# An antibody Fv against an archaeal Lrp/AsnC regulator

One glutamate sits at the center of this site, on a helix of an archaeal Lrp/AsnC family transcriptional regulator. Both chains of our antibody Fv reach toward it.

The target: MVKGICLIKGEAEKSGDMKIRLEEMSEVKEVLQLFGDYDLITIIEASSLRELNETVDKIRSIKGIKETNTLIAAET

The starting design: VH: EVQLVESGGGLVQPGGSLRLSCAASGFTISYYGMHWVRQAPGKGLEWVAYISNDGDGTSYADSVKGRFTISADTSKNTAYLQMNSLRAEDTAVYYCARIKRLRELKHSLHYWGQGTLVTVSS VL: DIQMTQSPSSLSASVGDRVTITCRASQSDSNNLAWYQQKPGKAPKLLIYSASSLLSGVPSRFSGSRSGTDFTLTISSLQPEDFATYYCQQKRGNEFTFGQGTKVEIK

Backbone model:
Amino acid sequence: MVKGICLIKGEAEKSGDMKIRLEEMSEVKEVLQLFGDYDLITIIEASSLRELNETVDKIRSIKGIKETNTLIAAET
Amino acid sequence: EVQLVESGGGLVQPGGSLRLSCAASGFTISYYGMHWVRQAPGKGLEWVAYISNDGDGTSYADSVKGRFTISADTSKNTAYLQMNSLRAEDTAVYYCARIKRLRELKHSLHYWGQGTLVTVSS
Amino acid sequence: DIQMTQSPSSLSASVGDRVTITCRASQSDSNNLAWYQQKPGKAPKLLIYSASSLLSGVPSRFSGSRSGTDFTLTISSLQPEDFATYYCQQKRGNEFTFGQGTKVEIK
């Protein structure tokens, strides 16, 4: 299992819909709303780095997302 | 109580079109994505389509891609499956279904309608 | 793509028998496999989620297990109401994949 953390900045009025949409994806473990420069933090668990990247690509295609920053967890 | 009721099935000729409806009650469809799953007579389950809660994200099984369109109307609390260029192999009972978005339960379809039969035949 | 191979396609058993159904997934590092029961003329009904977790109200004679990419549904003592077709299922993103089904018939 590979774990990633995806920080998301998007259109403010779509943050609730984005959270719901993200939570429905199988690879998305948790979504938290944030105060500050980013609107959402998304915890992703995937079977491989390839699957993690594919999941991030699907997230980036969501309308209303302006920016993503993905961190891969150092844990083994 | 969550309920899903499909309608709009019937007999249609090959190449024809049909629109299925999934009327939802006990929840508001703008808070959940919706799925269609079909089952040909005597055969197994086949996932068909998904639409996101906000209506902007869709995905389709390869077998229907380009012919079927999933949509939703929040004012009627109803999801739709527009089926075009119908083929004999599209003959099936069509179910609408929804996840229960609660931790590990989101990986499975918890709520199902009773289905509507589509028959594609000359 | 997730591919699911379910076996057997059908089986005949007597009330009280132990029944085992296997589902092999082409990819799985997770326990997100589900099992469904479907009776004739009815919609599928979720029995087991996360490979081994029984849904509330499902009899304890049903159990699920995992060994690598092999997932097993077991009915420890088959009852008359257990005549049905059983499906395994996995999900990737928002797309579901079902096994081909196992029809359980009583002799």

Every structure and binding outcome here is computed, and none is measured. Binder residues carry VH or VL, and all others belong to the target. Numbering is sequential along each chain.

That glutamate is Glu24. At the start, it makes hydrogen bonds with VH Tyr50 and the backbone of VH Gly33, and a salt bridge with VH Arg101. Around it, CDR-H2 faces Asp17 and Arg21, while CDR-H3 and CDR-L3 meet the loop carrying Ser26. Each design is built on the best so far, which we call the reference, and compared with it.

## Around the Glu24 helix

Here's the takeaway for VH S52D: predicted binding deteriorates sharply. VH Ser52 rests against Arg21, so an aspartate might seem a natural partner, but the variant cannot be placed reliably. Perhaps another acid is unwelcome beside VH Asp54 and VH Asp56.

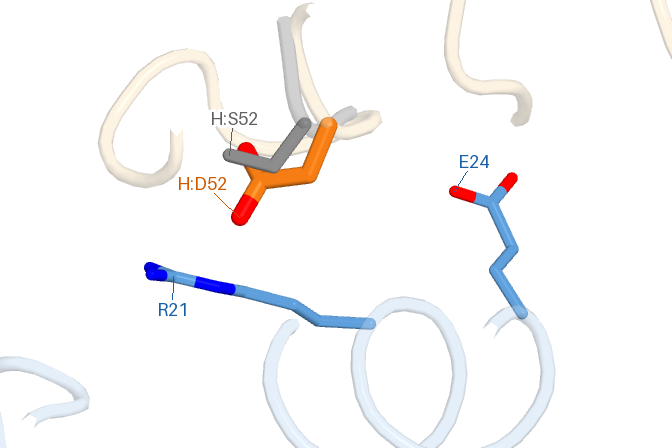
VH S52D is overlaid on the earlier pose near Arg21 and Glu24, with the old side chain gray, the new one orange and target residues blue. These views use one predicted model apiece and draw its polar contacts as dashes; a bond that most other predictions lack is treated as absent in the text.

If you make VH G33D + VH N53R + VH K106T, expected binding goes far down. In the reference, VH Gly33 bonds to Glu24, VH Asn53 to Asp17, and VH Lys106 to the backbone of Glu23, Met25 and Val28. No dependable pose emerges. An acid near Glu24 or the loss of lysine's reach could hurt, but we cannot separate the edits.

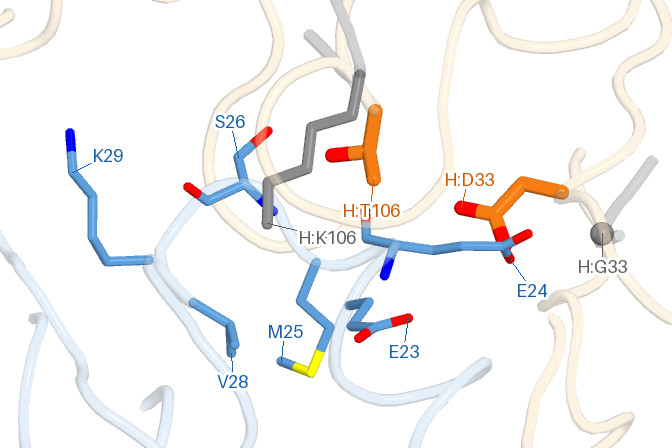
VH K106T and VH G33D are overlaid on the earlier pose, along Glu23 through Lys29.

Model output for VH Y31H + VH Y50R + VL N32L: severely impaired binding. VH Tyr31 and VL Asn32 only graze the target, whereas VH Tyr50 hydrogen-bonds to Glu24. That makes VH Y50R a suspect, though the new geometry is too uncertain to tell.

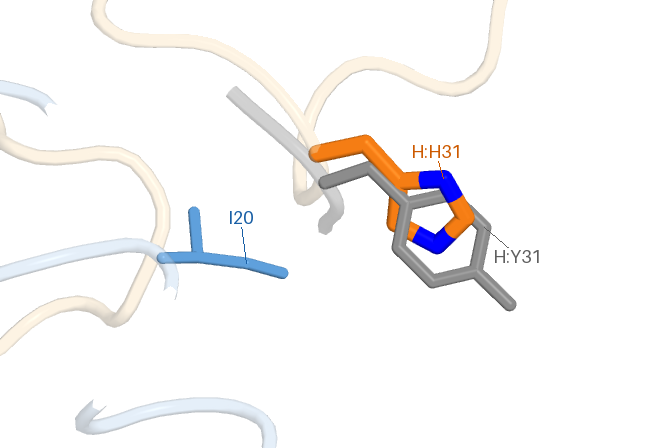
VH Y31H is shown on the earlier pose beside Ile20.

## CDR-L3 and the VH contacts

Here's what VL G93F does to this binder: it raises predicted affinity. The glycine offers only backbone hydrogen bonds, to Ser26 and Glu27. Phenylalanine keeps them and lays its ring against Glu27, Glu54, Thr55 and Lys58. Even charged side chains have nonpolar stems, and covering them probably helps. This design becomes the reference.

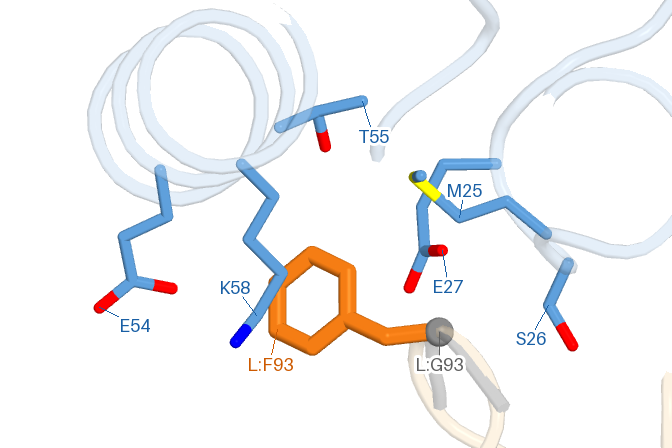
VL G93F appears with Ser26, Glu27, Glu54, Thr55 and Lys58.

VH G33K + VH N53K + VH D56F probably leaves the binder holding the target far less tightly, by the prediction. The edits put a long side chain beside Glu24, replace an asparagine resting on Ile20, and remove the acid that pairs with Lys63. Without a trustworthy pose, crowding and lost charge pairing remain guesses.

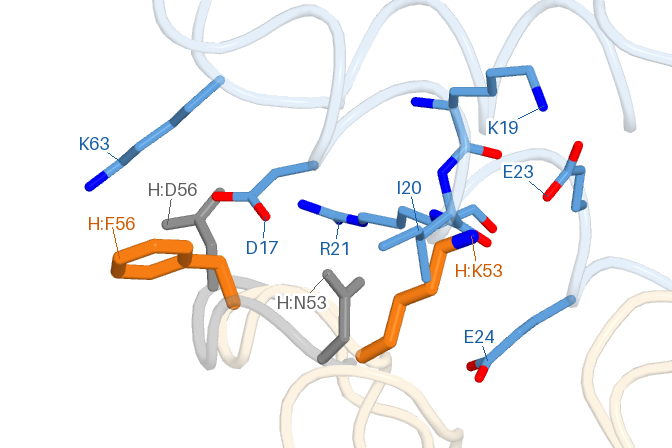
VH D56F and VH N53K are overlaid on the earlier pose near Asp17, Ile20, Arg21 and Lys63.

Set against the reference, VH S30Y + VH S52T + VH R103Q is judged far worse in computed binding. VH Tyr30 gains a hydrogen bond to Asp17, VH Thr52 stays against Arg21, and VH Gln103 trades a like-charge encounter with Lys29 for a bond to its backbone. Those changes look harmless. The cost may lie elsewhere: VH His107 loses its bond to Ser26, VH Arg101 loses packing against Glu23, and VH Asp54 nears the similarly charged Asp17.

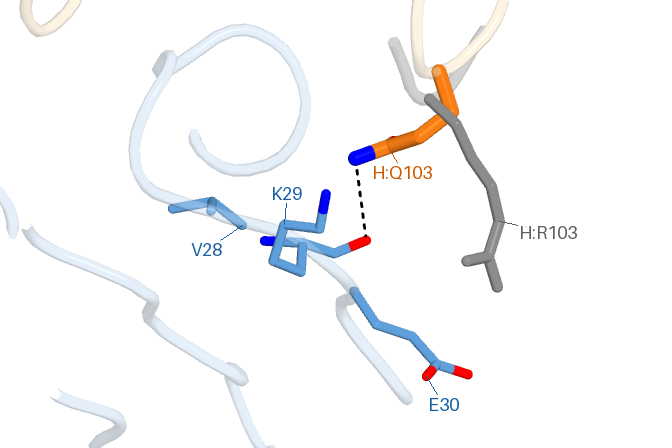
VH R103Q appears with Val28, Lys29 and Glu30.

The takeaway for VH G57Q + VH R101M + VL F93V: modelled binding deteriorates badly. VH Gln57 gains packing against Arg21, while VL Val93 keeps backbone bonds to Ser26 and Glu27 and touches Met25 and Lys58. VH Met101 still lies against Glu23 and Glu24 but cannot form arginine's salt bridges with them. That loss is a plausible cause, though it is not isolated.

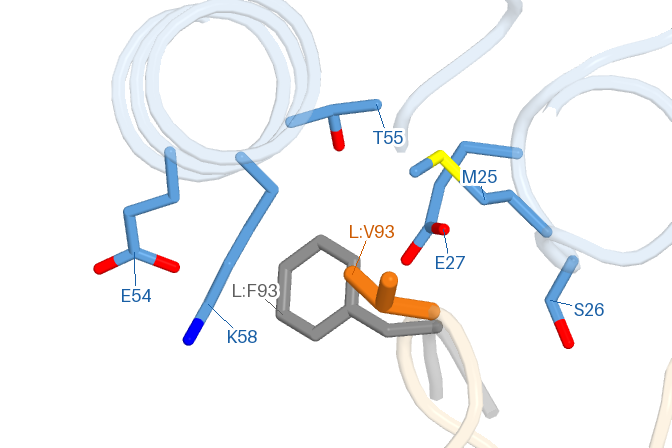
VL F93V is shown with Met25, Ser26, Glu27 and Lys58.

If you make VH G57P, predicted binding drops steeply. Glycine only brushes Arg21, and proline only brushes Arg21 and Ile62, so direct contact explains little. Neighboring VH Asp54 and VH Asp56 rearrange their contacts, suggesting that this loop depends on glycine's backbone freedom.

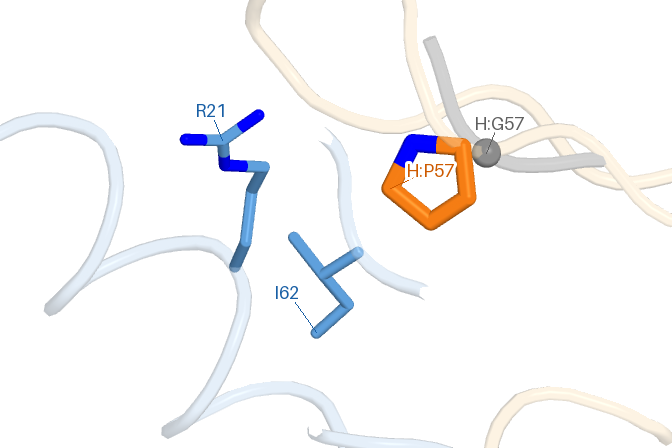
VH G57P appears beside Arg21 and Ile62.

## The Ser26 loop and its flanks

Model output for VH K106V: greatly impaired binding. Lysine's amino group reaches the backbone of Glu23, Met25 and Val28, where carbonyl oxygens make good partners for a positive charge. Valine is short and nonpolar, and just skims Glu23. VH His107 also loses its bond to Ser26. The lysine appears to be an anchor.

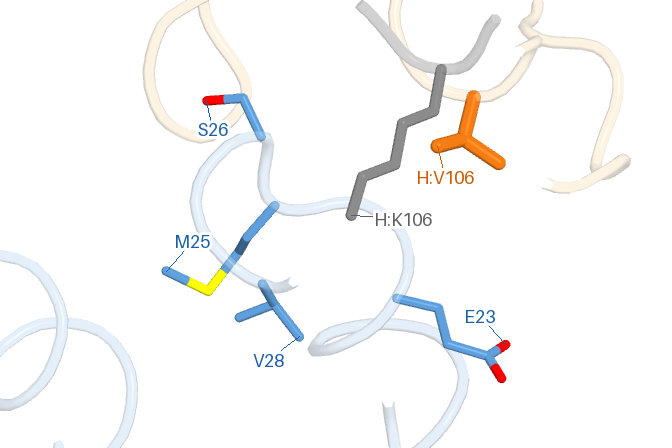
VH K106V is shown with Glu23, Met25, Ser26 and Val28.

Here's what VL R92W does: it lowers expected affinity. Arginine forms salt bridges with Glu51 and Glu54, whereas tryptophan simply leans on Glu51. On this acidic patch, a large ring seems a poor trade for a positive charge.

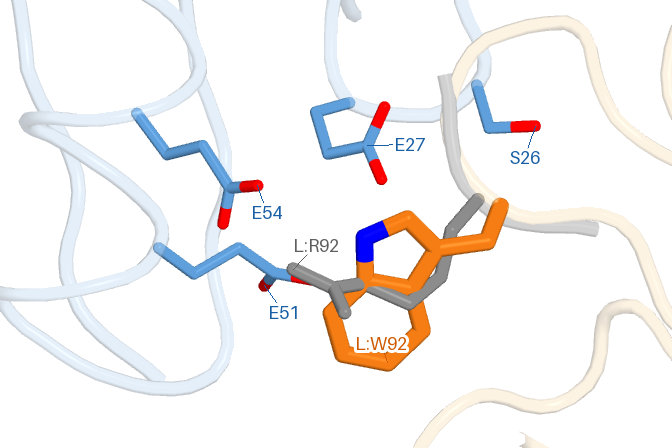
VL R92W appears with Glu27, Glu51 and Glu54.

VL D29N is predicted to leave the binder holding on about as tightly. Aspartate touches Ser47, and asparagine makes no lasting contact. This peripheral contact appears dispensable, and the reference stays as it is.

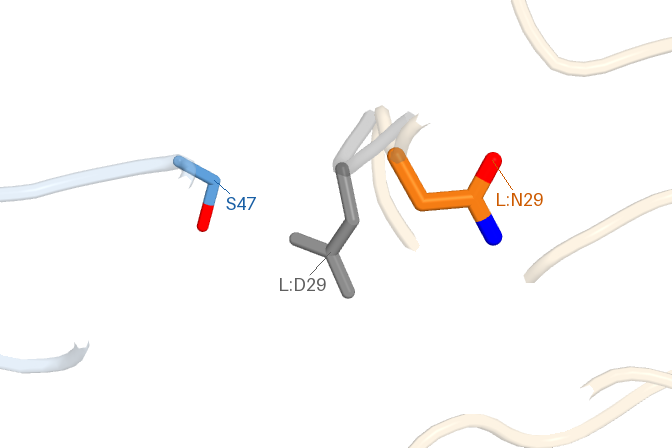
VL D29N is shown beside Ser47.

Against the reference, the computed binding of VH R103I is judged far worse. Arginine sits near Lys29, so you might expect relief from removing its charge, yet the variant finds no convincing pose. The contacts do not explain this, although the earlier design with glutamine here also fares badly.

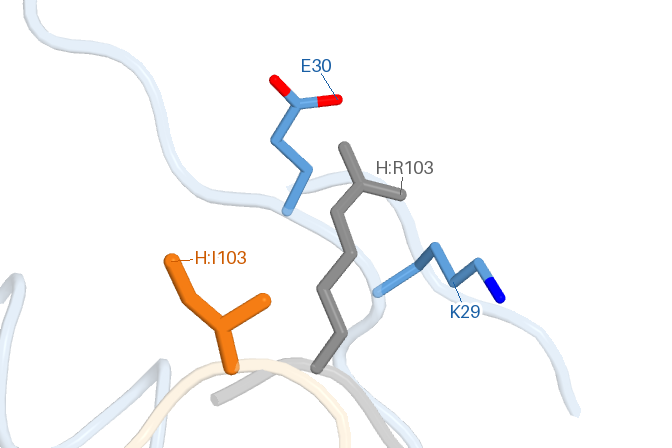
VH R103I is overlaid on the earlier pose near Lys29 and Glu30.

## The helix face and the CDR3 loops

Here's the takeaway for VH G33S: predicted binding holds roughly steady. Serine keeps the backbone bond to Glu24 and adds one through its hydroxyl, but VH Tyr50 loses its own bond to that glutamate. The gain and loss may cancel. The reference keeps glycine.

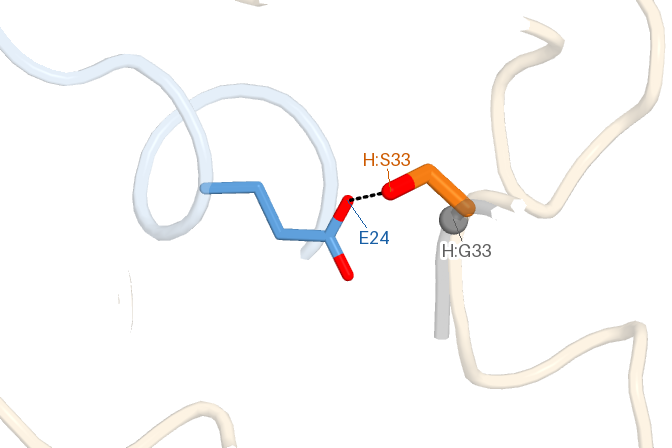
VH G33S appears beside Glu24.

Make VH Y50I + VH N53D + VH D56Y, and expected binding goes far down. Isoleucine lacks the hydroxyl that bonds to Glu24, aspartate brings negative charge to a position near Asp17 and Ile20, and tyrosine cannot form a salt bridge with Lys63. Any of these could matter, and the pose is unresolved.

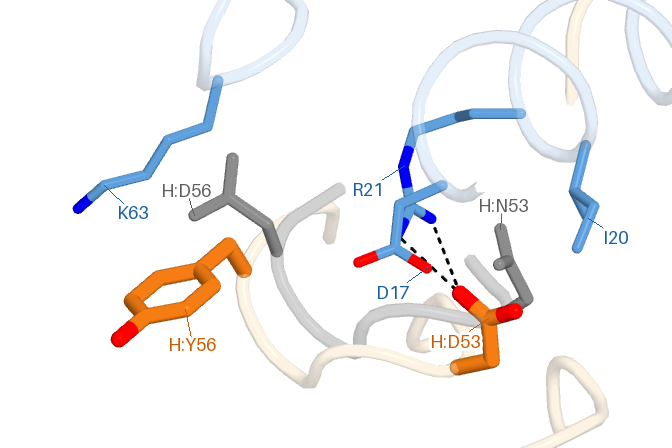
VH N53D and VH D56Y are shown with Asp17, Ile20, Arg21 and Lys63.

Model output for VH Y31D + VH L102D + VL F93I: improved binding. VL Ile93 keeps backbone bonds to Ser26 and Glu27 and packing against Lys58, and exchanges the ring's other contacts for Met25, a good hydrophobic partner. Next door, VL Arg92 gains a salt bridge with Glu27. Like their predecessors, VH Asp31 hardly meets the target and VH Asp102 makes no persistent contact. The visible gains are in CDR-L3, but no single edit can take the credit. All three enter the new reference.

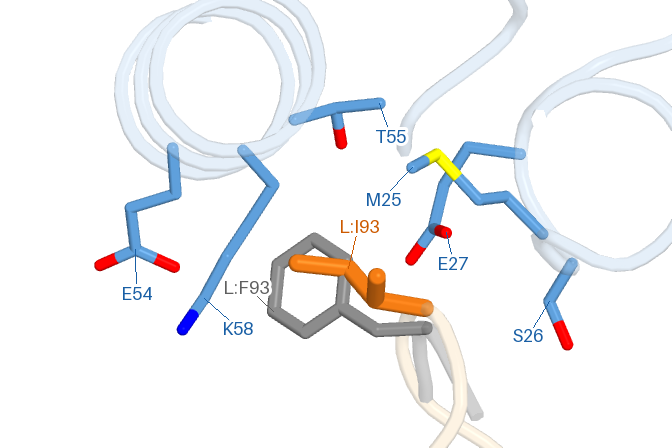
VL F93I appears with Met25, Ser26, Glu27 and Lys58.

Here's what VH G33K + VH N53L + VH K106R does: it lowers predicted affinity drastically. No reliable pose is found. Lysine may crowd Glu24, leucine cannot reproduce asparagine's hydrogen bond to Asp17, and arginine's broad tip may fit poorly against the backbone of Glu23, Met25 and Val28. Their separate effects are unknown.

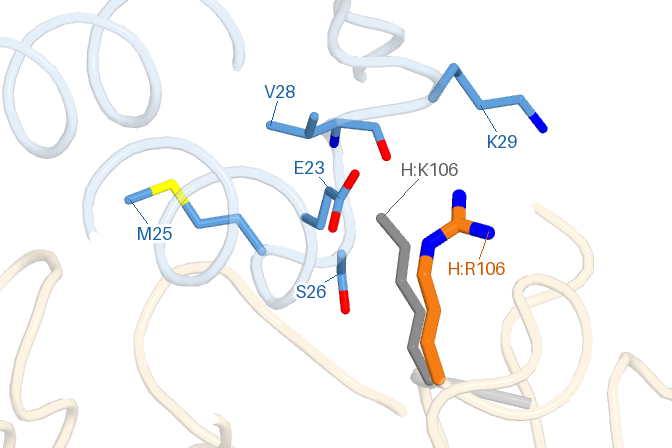
VH K106R is overlaid on the earlier pose near Glu23, Met25 and Val28.

VH H107N probably leaves modelled binding about as tight. Asparagine stays against Ser26 but loses histidine's hydrogen bond, while the backbone of VL Ile93 gains a bond to that serine, perhaps compensating. The edit is not carried forward.

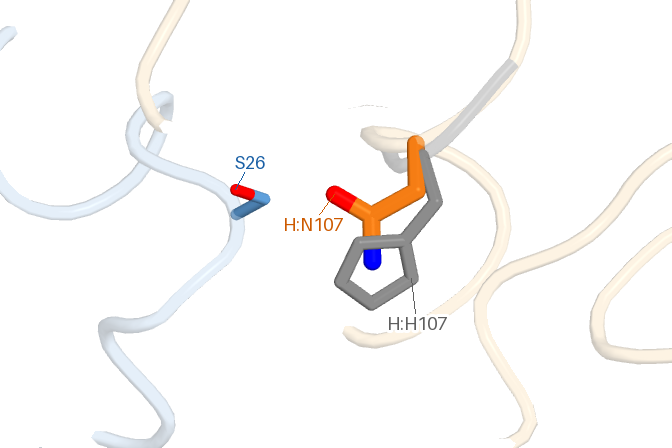
VH H107N is shown beside Ser26.

Compared with the reference, VH S52F + VH D56E + VL I93Y is judged far worse in predicted binding. VH Phe52 adds contact with Ile62, and VL Tyr93 adds packing against Glu27 and Thr55. However, VH Glu56 keeps the salt bridge to Lys63 while losing the one to Arg21, and VL Arg92 loses packing against Glu51. The larger side chains may disturb a close fit, though we cannot say which is responsible.

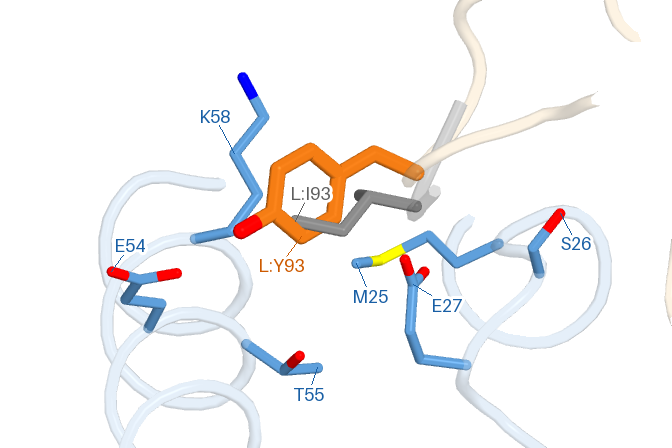
VL I93Y appears with Met25, Glu27, Thr55 and Lys58.

## The whole interface

The best design overall is VH Y31D + VH L102D + VL G93I, and it is predicted to bind far better than the start.

Its sequence: VH: EVQLVESGGGLVQPGGSLRLSCAASGFTISDYGMHWVRQAPGKGLEWVAYISNDGDGTSYADSVKGRFTISADTSKNTAYLQMNSLRAEDTAVYYCARIKRDRELKHSLHYWGQGTLVTVSS VL: DIQMTQSPSSLSASVGDRVTITCRASQSDSNNLAWYQQKPGKAPKLLIYSASSLLSGVPSRFSGSRSGTDFTLTISSLQPEDFATYYCQQKRINEFTFGQGTKVEIK

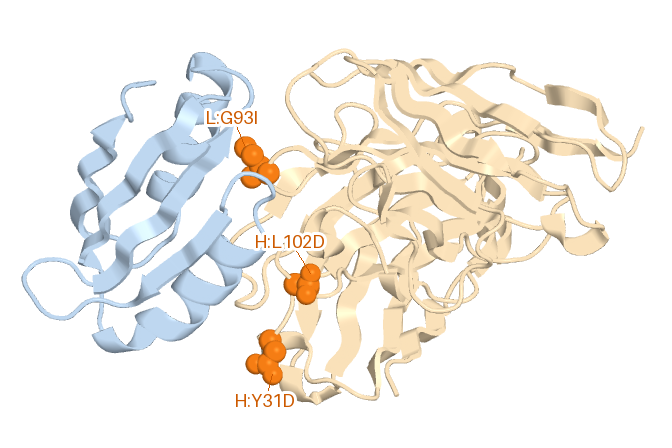
The whole final complex is shown with the target pale blue, the binder pale orange and the side chains changed from the start as orange spheres.

So what does this target want? The predictions favor long, positive side chains at VH 106, for the backbone of Glu23, Met25 and Val28, and at VL 92, for the glutamates around Glu54. Single edits support both. They also favor keeping VH Arg101 and VH Tyr50 at Glu24, VH Asn53 at Asp17, and VH Asp56 at Arg21 and Lys63, though that evidence comes from combined edits.

At VL 93, they favor a hydrophobic side chain with the backbone bonds to Ser26 and Glu27 intact. Phenylalanine helps by itself, and isoleucine belongs to the best combination. Valine and tyrosine appear only in combinations that fare badly.

The predictions also favor small residues at VH 33 and VH 52, glycine at VH 57 and, for unclear reasons, arginine at VH 103, while asparagine is tolerated at VL 29 and VH 107. They argue against adding acid at VH 52, stiffening CDR-H2 with proline, or trading a charged anchor for a nonpolar side chain.